Engineer: The target is a cytochrome c from Gammaproteobacteria: MKLKTILNPGWVVALGLAVSAFAGSAQAADPRAGAKFYNMHCASCHGTRGKPRMPGVPDFSRGEALFRADSDLIRSIESGQGVMPAFRGLLSTYEMLDVIAYLRTLR

The starting binder is a nanobody: EVQLVESGGGLVQPGGSLRLSCAASGRTDSIDAVGWFRQAPGKGRELVASISTIDGDTYYPDSVEGRFTISRDNAKRMVYLQMNSLRAEDTAVYYCAALALADRDGYAVYWGQGTQVTVSS

The predicted pose of the binder on its target:
């Protein structure tokens, strides 16, 4: 019943994904929702594809600013940094994670 | 966890070449990008090359474009920085960094210890 049930590629893929993606897919950030939050709150300075529109703003299209842990990015979004306003109380932690997931797609 | 060890730094004349290596160990399958940073004395770290392990896309700032090349040997878990046409202003400690998915905490950045590159005129 176990491994010798070599039914197929679909079943094997589902098993593998279920094991590794259990916590991830159930609670995974949504980059599509993140793009909406980004365009609403972030794009005026950071650009619609992460190319900055203001001096001193990081260029997300080139990946440099994304060499930062998610916890560090959340802290920057929550508390603000330099000319970037704080978003604590404006975005939930889940919405911040969605934005970060979207930012990870801009590379 | 991911561990990174740089090697290949040294003393080189202006116009010379040097190849840096970054050996990755641990959960290397979780690495989504590798970057080379440098830090000159009294300055902040700056990215000089990066490569995505997902699609192989590379990035270089203007200061090194055309002179530096990042490459990857996935089978050996190695990332390289080929530095050509070196200049005195390239003198710095060079660090390898990996953007990797940590278990439950999302992405983390792992750093090597650094390797010194000195270009003496």
């Amino acid at each position: 019943m176990k491994l010798k049930t070599i039914l197929n590629p679909g079943w094997v893929v589902a098993l593998g994904l279920a094991v590794s993606a259990f916590a991830g897919s159930a609670q995974a950030a949504d980059p599509r929702a993140g793009a909406k939050f980004y365009n609403m709150h972030c794009a005026s300075c950071h650009g619609t594809r992460g190319k900055p529109r203001m001096p001193g703003v990081p260029d997300f299209s080139r990946g440099e600013a994304l060499f930062r842990a998610d916890s560090d990015l959340i802290r920057s979004i929550e508390s603000g940094q330099g000319v970037m306003p704080a978003f604590r109380g404006l975005l939930s932690t889940y919405e911040m994670l969605d934005v970060i997931a979207y930012l990870r797609t801009l590379r | 966890e991911v561990q990174l060890v740089e090697s290949g730094g040294g003393l080189v004349q202006p116009g010379g070449s040097l190849r840096l290596s970054c050996a990755a160990s641990g959960r290397t399958d979780s690495i989504d990008a590798v970057g080379w940073f440098r830090q000159a004395p009294g300055k902040g770290r700056e990215l000089v090359a990066s490569i995505s392990t997902i699609d192989g896309d590379t990035y270089y700032p203007d200061s090194v474009e055309g002179r530096f090349t990042i490459s990857r040997d996935n089978a050996k878990r190695m990332v390289y920085l080929q530095m050509n046409s070196l200049r005195a202003e390239d003198t710095a400690v060079y660090y390898c960094a990996a953007l990797a998915l940590a278990d439950r905490d999302g992405y983390a950045v792992y750093w090597g210890q650094g390797t010194q590159v000195t270009v003496s005129s």

How does it sit?

Analyst: Numbering sequentially along each chain, binder Ala33, Phe37, Ser50, Ala97, Leu99 and Val109 surround Phe67 on a target loop. Binder Tyr107 hydrogen-bonds through its backbone to target Asp70, while framework Leu47 and Tyr59 meet target Glu64 and Arg62. Every structure and binding effect here comes from computation, not experiment.

Engineer: What would you expect from Ala33→Glu/Val34→Leu/Asp105→Gly in the binder? In CDR1, Ala33 contacts target Phe67 and Val34 grazes it; CDR3's Asp105 brushes target Asp70.

Analyst: Expect stronger binding, probably, so all three carry forward. Glu33 keeps the ring contact and forms a salt bridge with target Arg107, Leu34 stays peripheral, and Gly105 has no lasting partner. Binder Leu47 gains a backbone hydrogen bond to target Glu64. The charge pair plausibly helps, though it isn't isolated.

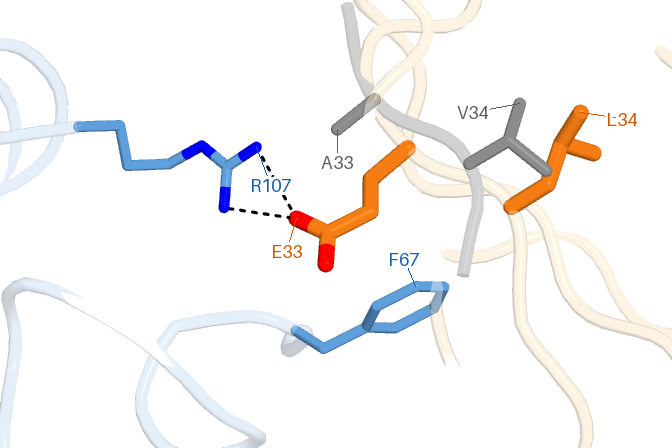
Ala33→Glu/Val34→Leu near target Phe67 and Arg107, with old side chains gray, new ones orange and target residues blue. Each close-up shows one of several predicted models, with close polar atoms joined by dashes; the text goes by what most predictions agree on, which may be fewer bonds.

Engineer: What's the binding outcome of Leu101→Pro/Gly106→Leu in CDR3? Leu101 has no regular partner, and Gly106 skims target Asp70.

Analyst: A predicted improvement, making this the best design so far. Leu106 reaches Leu97 on a target helix, probably burying nonpolar surface. Pro101 makes no lasting contact but may stiffen the loop. Binder Tyr59 trades target Gly63 for Glu64, which binder Leu47 releases.

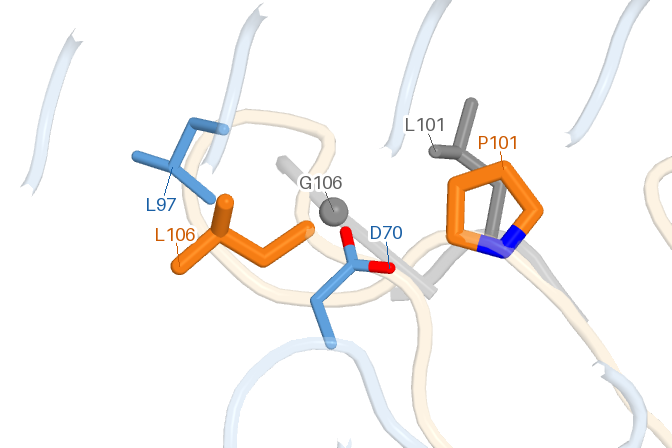
Gly106→Leu/Leu101→Pro with target Asp70 and Leu97.

Engineer: From that design, predict the outcome of Glu33→Asn/Ser52→Asn/Leu99→Lys/Leu106→Gly on complex formation. Glu33 pairs with target Arg107, which CDR2's Ser52 grazes; the leucines contact target Phe67 and Leu97.

Analyst: Complex formation is predicted to be strongly disfavoured, with no reliable placement. Losing the salt bridge and putting lysine near the target's arginines could both hurt.

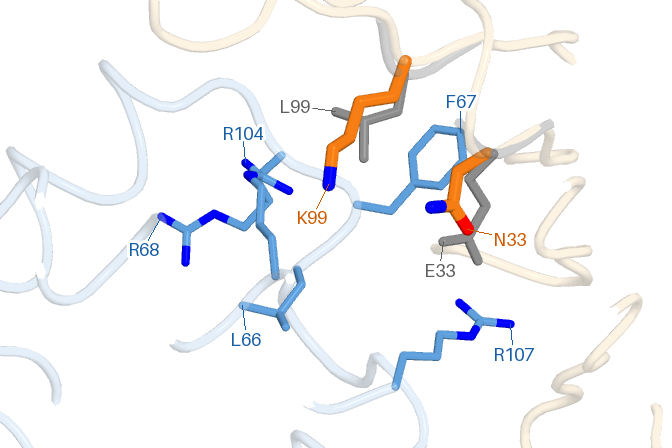
Leu99→Lys/Glu33→Asn on the earlier pose, near target Phe67, Arg104 and Arg107.

Engineer: What would you expect from Glu33→Asp/Leu34→Val/Leu99→Asp/Leu106→Gly? The first three border target Phe67, and Leu106 meets target Leu97.

Analyst: Expect much weaker binding, likely. The geometry is uncertain, but Asp33 may fall short of target Arg107, and Asp99 offers an aromatic ring little nonpolar surface.

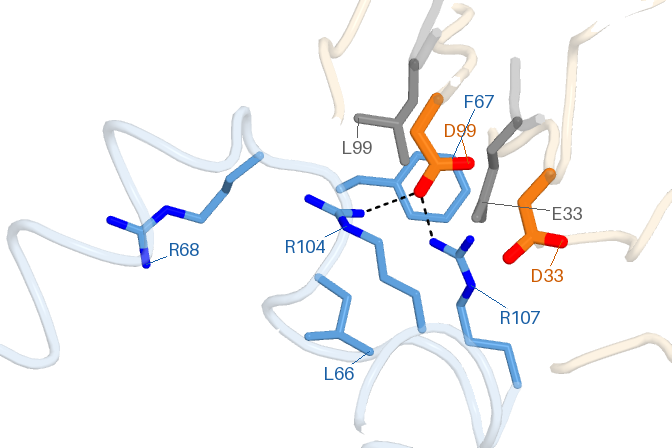
Leu99→Asp/Glu33→Asp near target Phe67, Arg104 and Arg107.

Engineer: What's the outcome of Gly35→Asp/Asp57→Gly/Tyr59→Phe/Ala108→Gly? Gly35 and Ala108 graze target Phe67 and Ala69. In CDR2, Asp57 makes a backbone hydrogen bond to target Arg107, and Tyr59 lies against target Arg62 and Glu64.

Analyst: A large predicted reduction, without a dependable pose. Asp35 may bury a charge beside the target's ring, while the new glycines could loosen their loops.

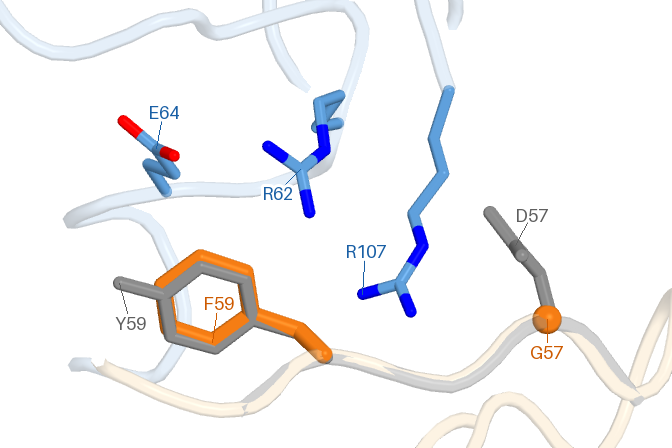
Tyr59→Phe/Asp57→Gly on the earlier pose, near target Arg62, Glu64 and Arg107.

Engineer: Predict the effect of Glu33→Asp/Gly35→Asp/Tyr107→Phe. The CDR1 pair borders target Phe67; binder Tyr107 rests against target Asp70 and Arg104.

Analyst: Complex formation is predicted to be heavily disfavoured, and the arrangement is unclear. Phenylalanine could keep tyrosine's backbone bonds, so I suspect the aspartates more.

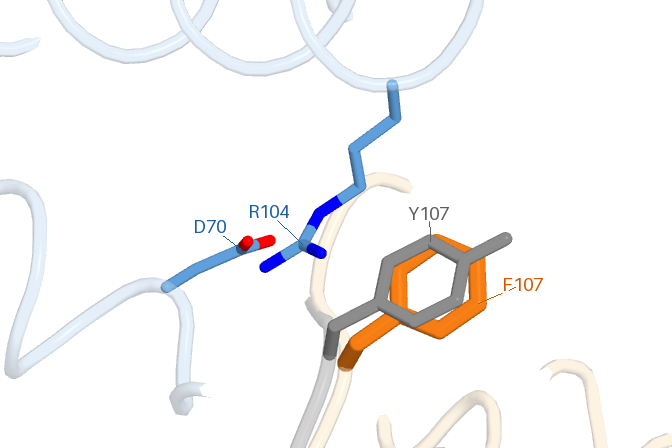
Tyr107→Phe on the earlier pose, near target Asp70 and Arg104.

Engineer: What would you expect from Glu33→Asp/Gly35→Leu/Leu106→Met? Their respective target neighbours include Arg107, Phe67 and Leu97.

Analyst: Expect far weaker binding, with no trustworthy pose. Leucine adds bulk where glycine has no side chain, possibly crowding the ring, and the shorter acid may strain the salt bridge.

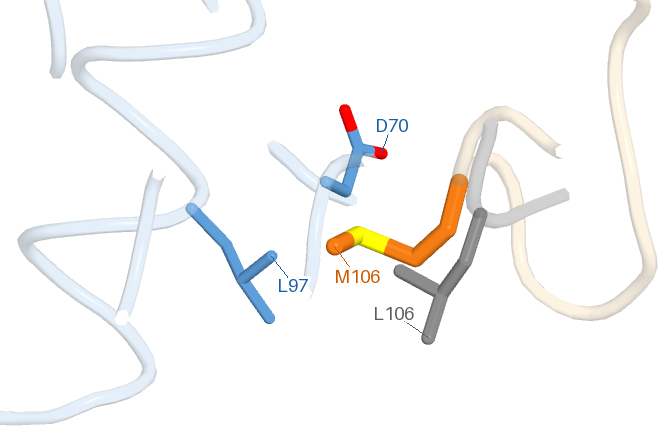
Leu106→Met on the earlier pose, near target Asp70 and Leu97.

Engineer: What's the outcome of Ala97→Asp/Leu106→Ile? These CDR3 residues touch target Phe67 and Leu97, respectively.

Analyst: A steep predicted reduction, leaving the contacts unresolved. Stripping water from aspartate beside a phenyl ring is probably costly, though isoleucine's branching may also fit poorly.

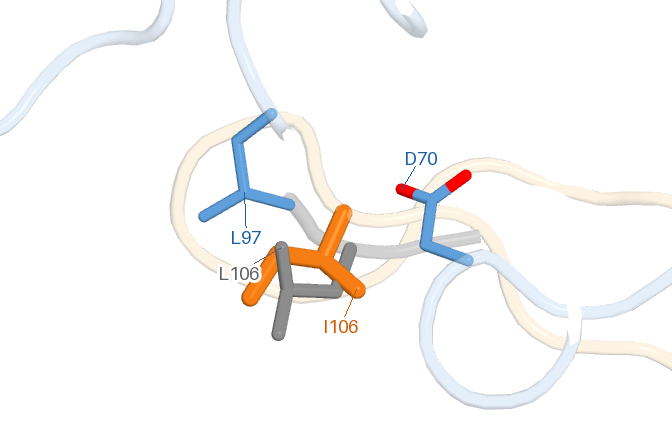
Leu106→Ile on the earlier pose, near target Asp70 and Leu97.

Engineer: Predict the effect of Gly35→Asp/Leu106→Ile, where the old residues skim target Phe67 and contact target Leu97.

Analyst: Complex formation is predicted to be strongly disfavoured, with no settled placement. A buried acid is again plausible, but both designs share Ile106, so the causes can't be separated.

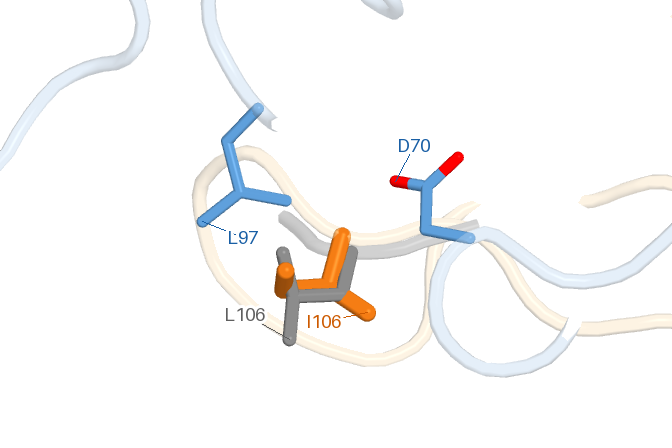
Leu106→Ile overlaid on the earlier pose, beside target Asp70 and Leu97.

Engineer: What would you expect from Tyr59→Ala/Leu99→His/Tyr107→Ser? On the target, the first covers Arg62 and Glu64, the second Phe67, and the third Asp70 and Arg104.

Analyst: Expect weaker binding, likely. His99 retains the ring contact, Ser107 hydrogen-bonds to target Asp70 and Arg104, and Ala59 only brushes target Arg62. Binder Leu106 and Val109 pick up target Asp70 and Ala69. These gains apparently can't replace two broad aromatic surfaces.

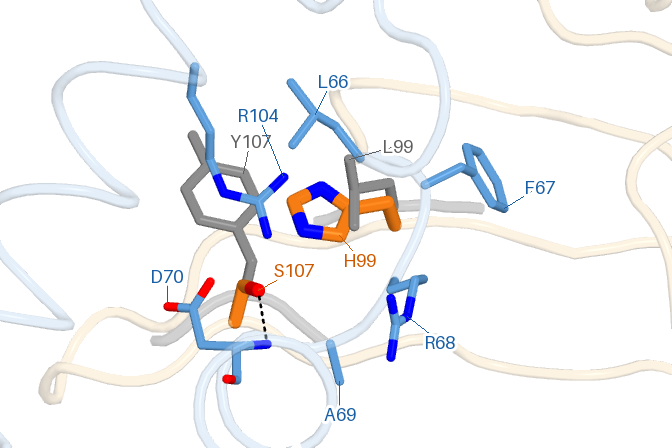
Tyr107→Ser/Leu99→His near target Phe67, Asp70 and Arg104.

Engineer: What's the outcome of Gly35→Leu/Ser50→Gly/Tyr59→Leu/Leu99→Val? Tyr59 meets target Arg62 and Glu64; the others surround target Phe67.

Analyst: A large predicted reduction, with no credible pose. Adding bulk at 35 while trimming 50 and 99 may misshape the ring's pocket.

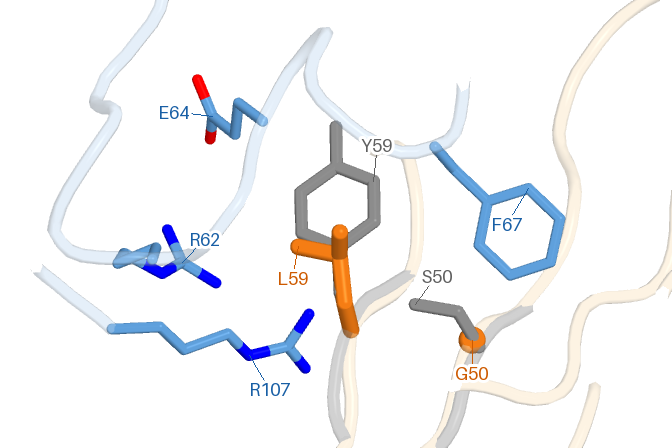
Tyr59→Leu/Ser50→Gly on the earlier pose, near target Arg62, Glu64 and Phe67.

Engineer: Predict the effect of Glu33→Tyr/Ala98→Ile/Leu99→Glu. All touch target Phe67, Ala98 only faintly, and Glu33 pairs with target Arg107.

Analyst: Complex formation is predicted to be sharply disfavoured. Yet the ring contacts persist, Tyr33 leans on target Arg107, and Glu99 forms salt bridges with target Arg104 and Arg107. The contacts don't explain the loss; partly burying Glu99 might cost more than those bridges return.

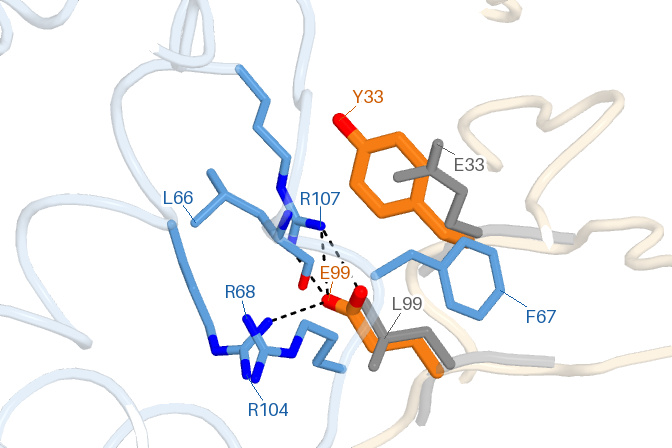
Leu99→Glu/Glu33→Tyr near target Phe67, Arg104 and Arg107.

Engineer: What would you expect from Gly35→Glu/Tyr59→Leu/Leu99→Val/Val109→Ala? Tyr59 contacts target Arg62 and Glu64; the rest border target Phe67, with Val109 also against target Arg68.

Analyst: Expect much weaker binding, with uncertain placement. The pocket probably suffers from gaining a charge while its nonpolar walls shrink.

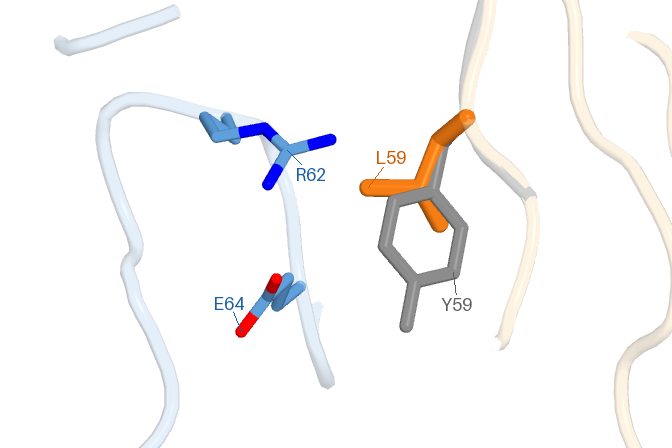
Tyr59→Leu on the earlier pose, near target Arg62 and Glu64.

Engineer: What's the outcome of Gly35→Ala/Asp57→Ser/Leu99→Phe/Tyr107→His? Gly35 and Leu99 flank target Phe67; Asp57 and Tyr107 make backbone hydrogen bonds to target Arg107 and Asp70.

Analyst: A major predicted reduction, without a convincing pose. Alanine and phenylalanine together may overfill the pocket, although the other substitutions could contribute.

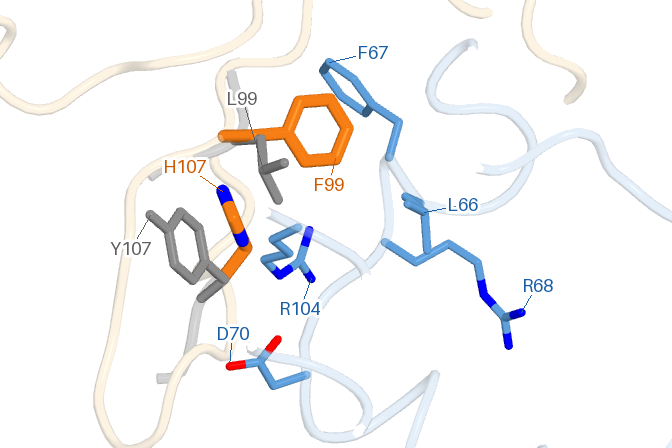
Tyr107→His/Leu99→Phe on the earlier pose, near target Phe67, Asp70 and Arg104.

Engineer: Predict the effect of Leu99→Pro/Leu106→Asn/Val109→Ala. Together these CDR3 residues cover target Phe67, Leu97 and Arg68.

Analyst: Complex formation is predicted to be strongly disfavoured, and no clear arrangement emerges. Lost hydrophobic surface is a likely cause, and proline may distort the backbone.

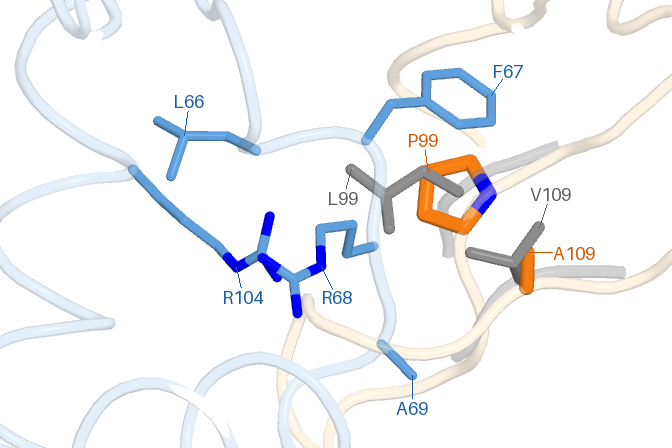
Leu99→Pro/Val109→Ala on the earlier pose, near target Phe67, Arg68 and Arg104.

Engineer: What would you expect from Ser50→Asp/Leu106→Ala/Val109→Tyr? Ser50 and Val109 contact target Phe67, and Leu106 target Leu97.

Analyst: Expect far weaker binding, with no reliable geometry. Charge and bulk may obstruct the pocket, while Ala106 probably lacks leucine's reach.

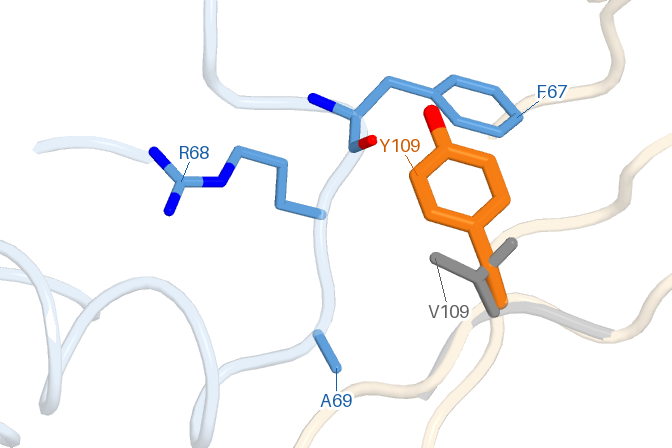
Val109→Tyr on the earlier pose, near target Phe67, Arg68 and Ala69.

Engineer: What's the outcome of Asp32→Ile/Asp55→Asn/Ala102→Ser/Ala108→Ser, spanning all three CDRs? Ala108 grazes target Ala69; the others have no consistent partner.

Analyst: A predicted improvement, and all four are kept. Asn55 hydrogen-bonds to the backbone of target Arg107, Ile32 and Ser108 brush target Arg104 and Ala69, and Ser102 stays unengaged. Binder Ser52 and Leu106 settle against target Arg107 and Asp70. Asparagine can donate a side-chain hydrogen bond that aspartate cannot, which may help, though no substitution is isolated.

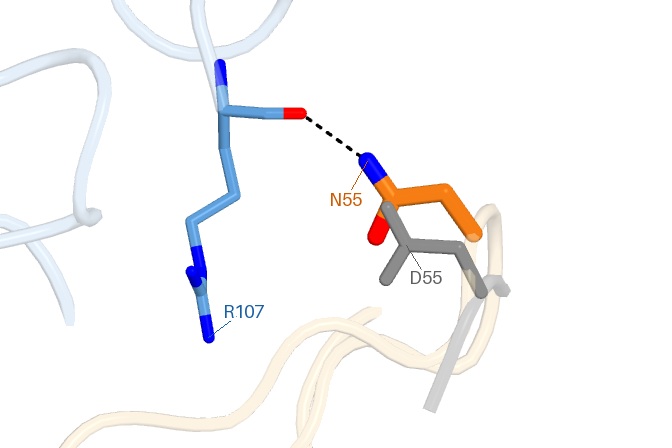
Asp55→Asn beside target Arg107.

Engineer: Which design is best overall?

Analyst: That one, combining Asp32→Ile/Ala33→Glu/Val34→Leu/Asp55→Asn/Leu101→Pro/Ala102→Ser/Asp105→Gly/Gly106→Leu/Ala108→Ser. Its interface is confidently modelled, and it is predicted to bind far better than the start: EVQLVESGGGLVQPGGSLRLSCAASGRTDSIIELGWFRQAPGKGRELVASISTINGDTYYPDSVEGRFTISRDNAKRMVYLQMNSLRAEDTAVYYCAALAPSDRGLYSVYWGQGTQVTVSS

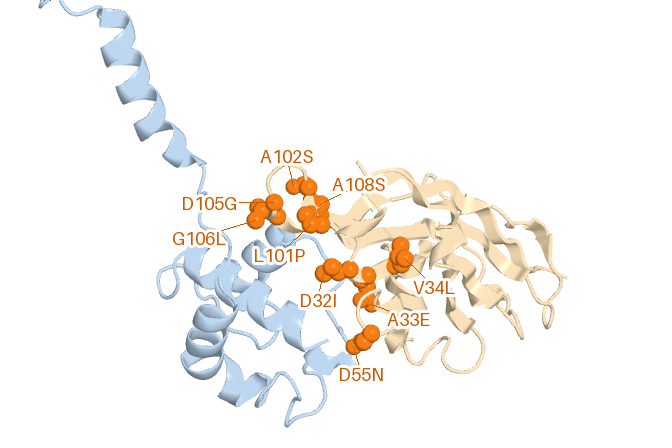
The final complex, target pale blue and binder pale orange, with side chains that differ from the start as orange spheres.

Engineer: What does this target want from a binder?

Analyst: The predictions favour a snug, largely nonpolar pocket for target Phe67, built from binder Phe37, Leu47, Ser50, Ala97, Leu99 and Val109, with Gly35 apparently leaving room. At the rim, they favour polar partners for target Arg107: a long acid at binder 33 and hydrogen bonds from Asn55 and Asp57. They also favour binder Leu106 against target Leu97, aromatic Tyr59 across target Arg62 and Glu64, and Tyr107 against target Asp70 and Arg104.

They argue against enlarging binder Gly35, putting charge inside the pocket, or trimming its hydrophobic walls and the flanking tyrosines. Because the substitutions come in groups, each preference remains an inference.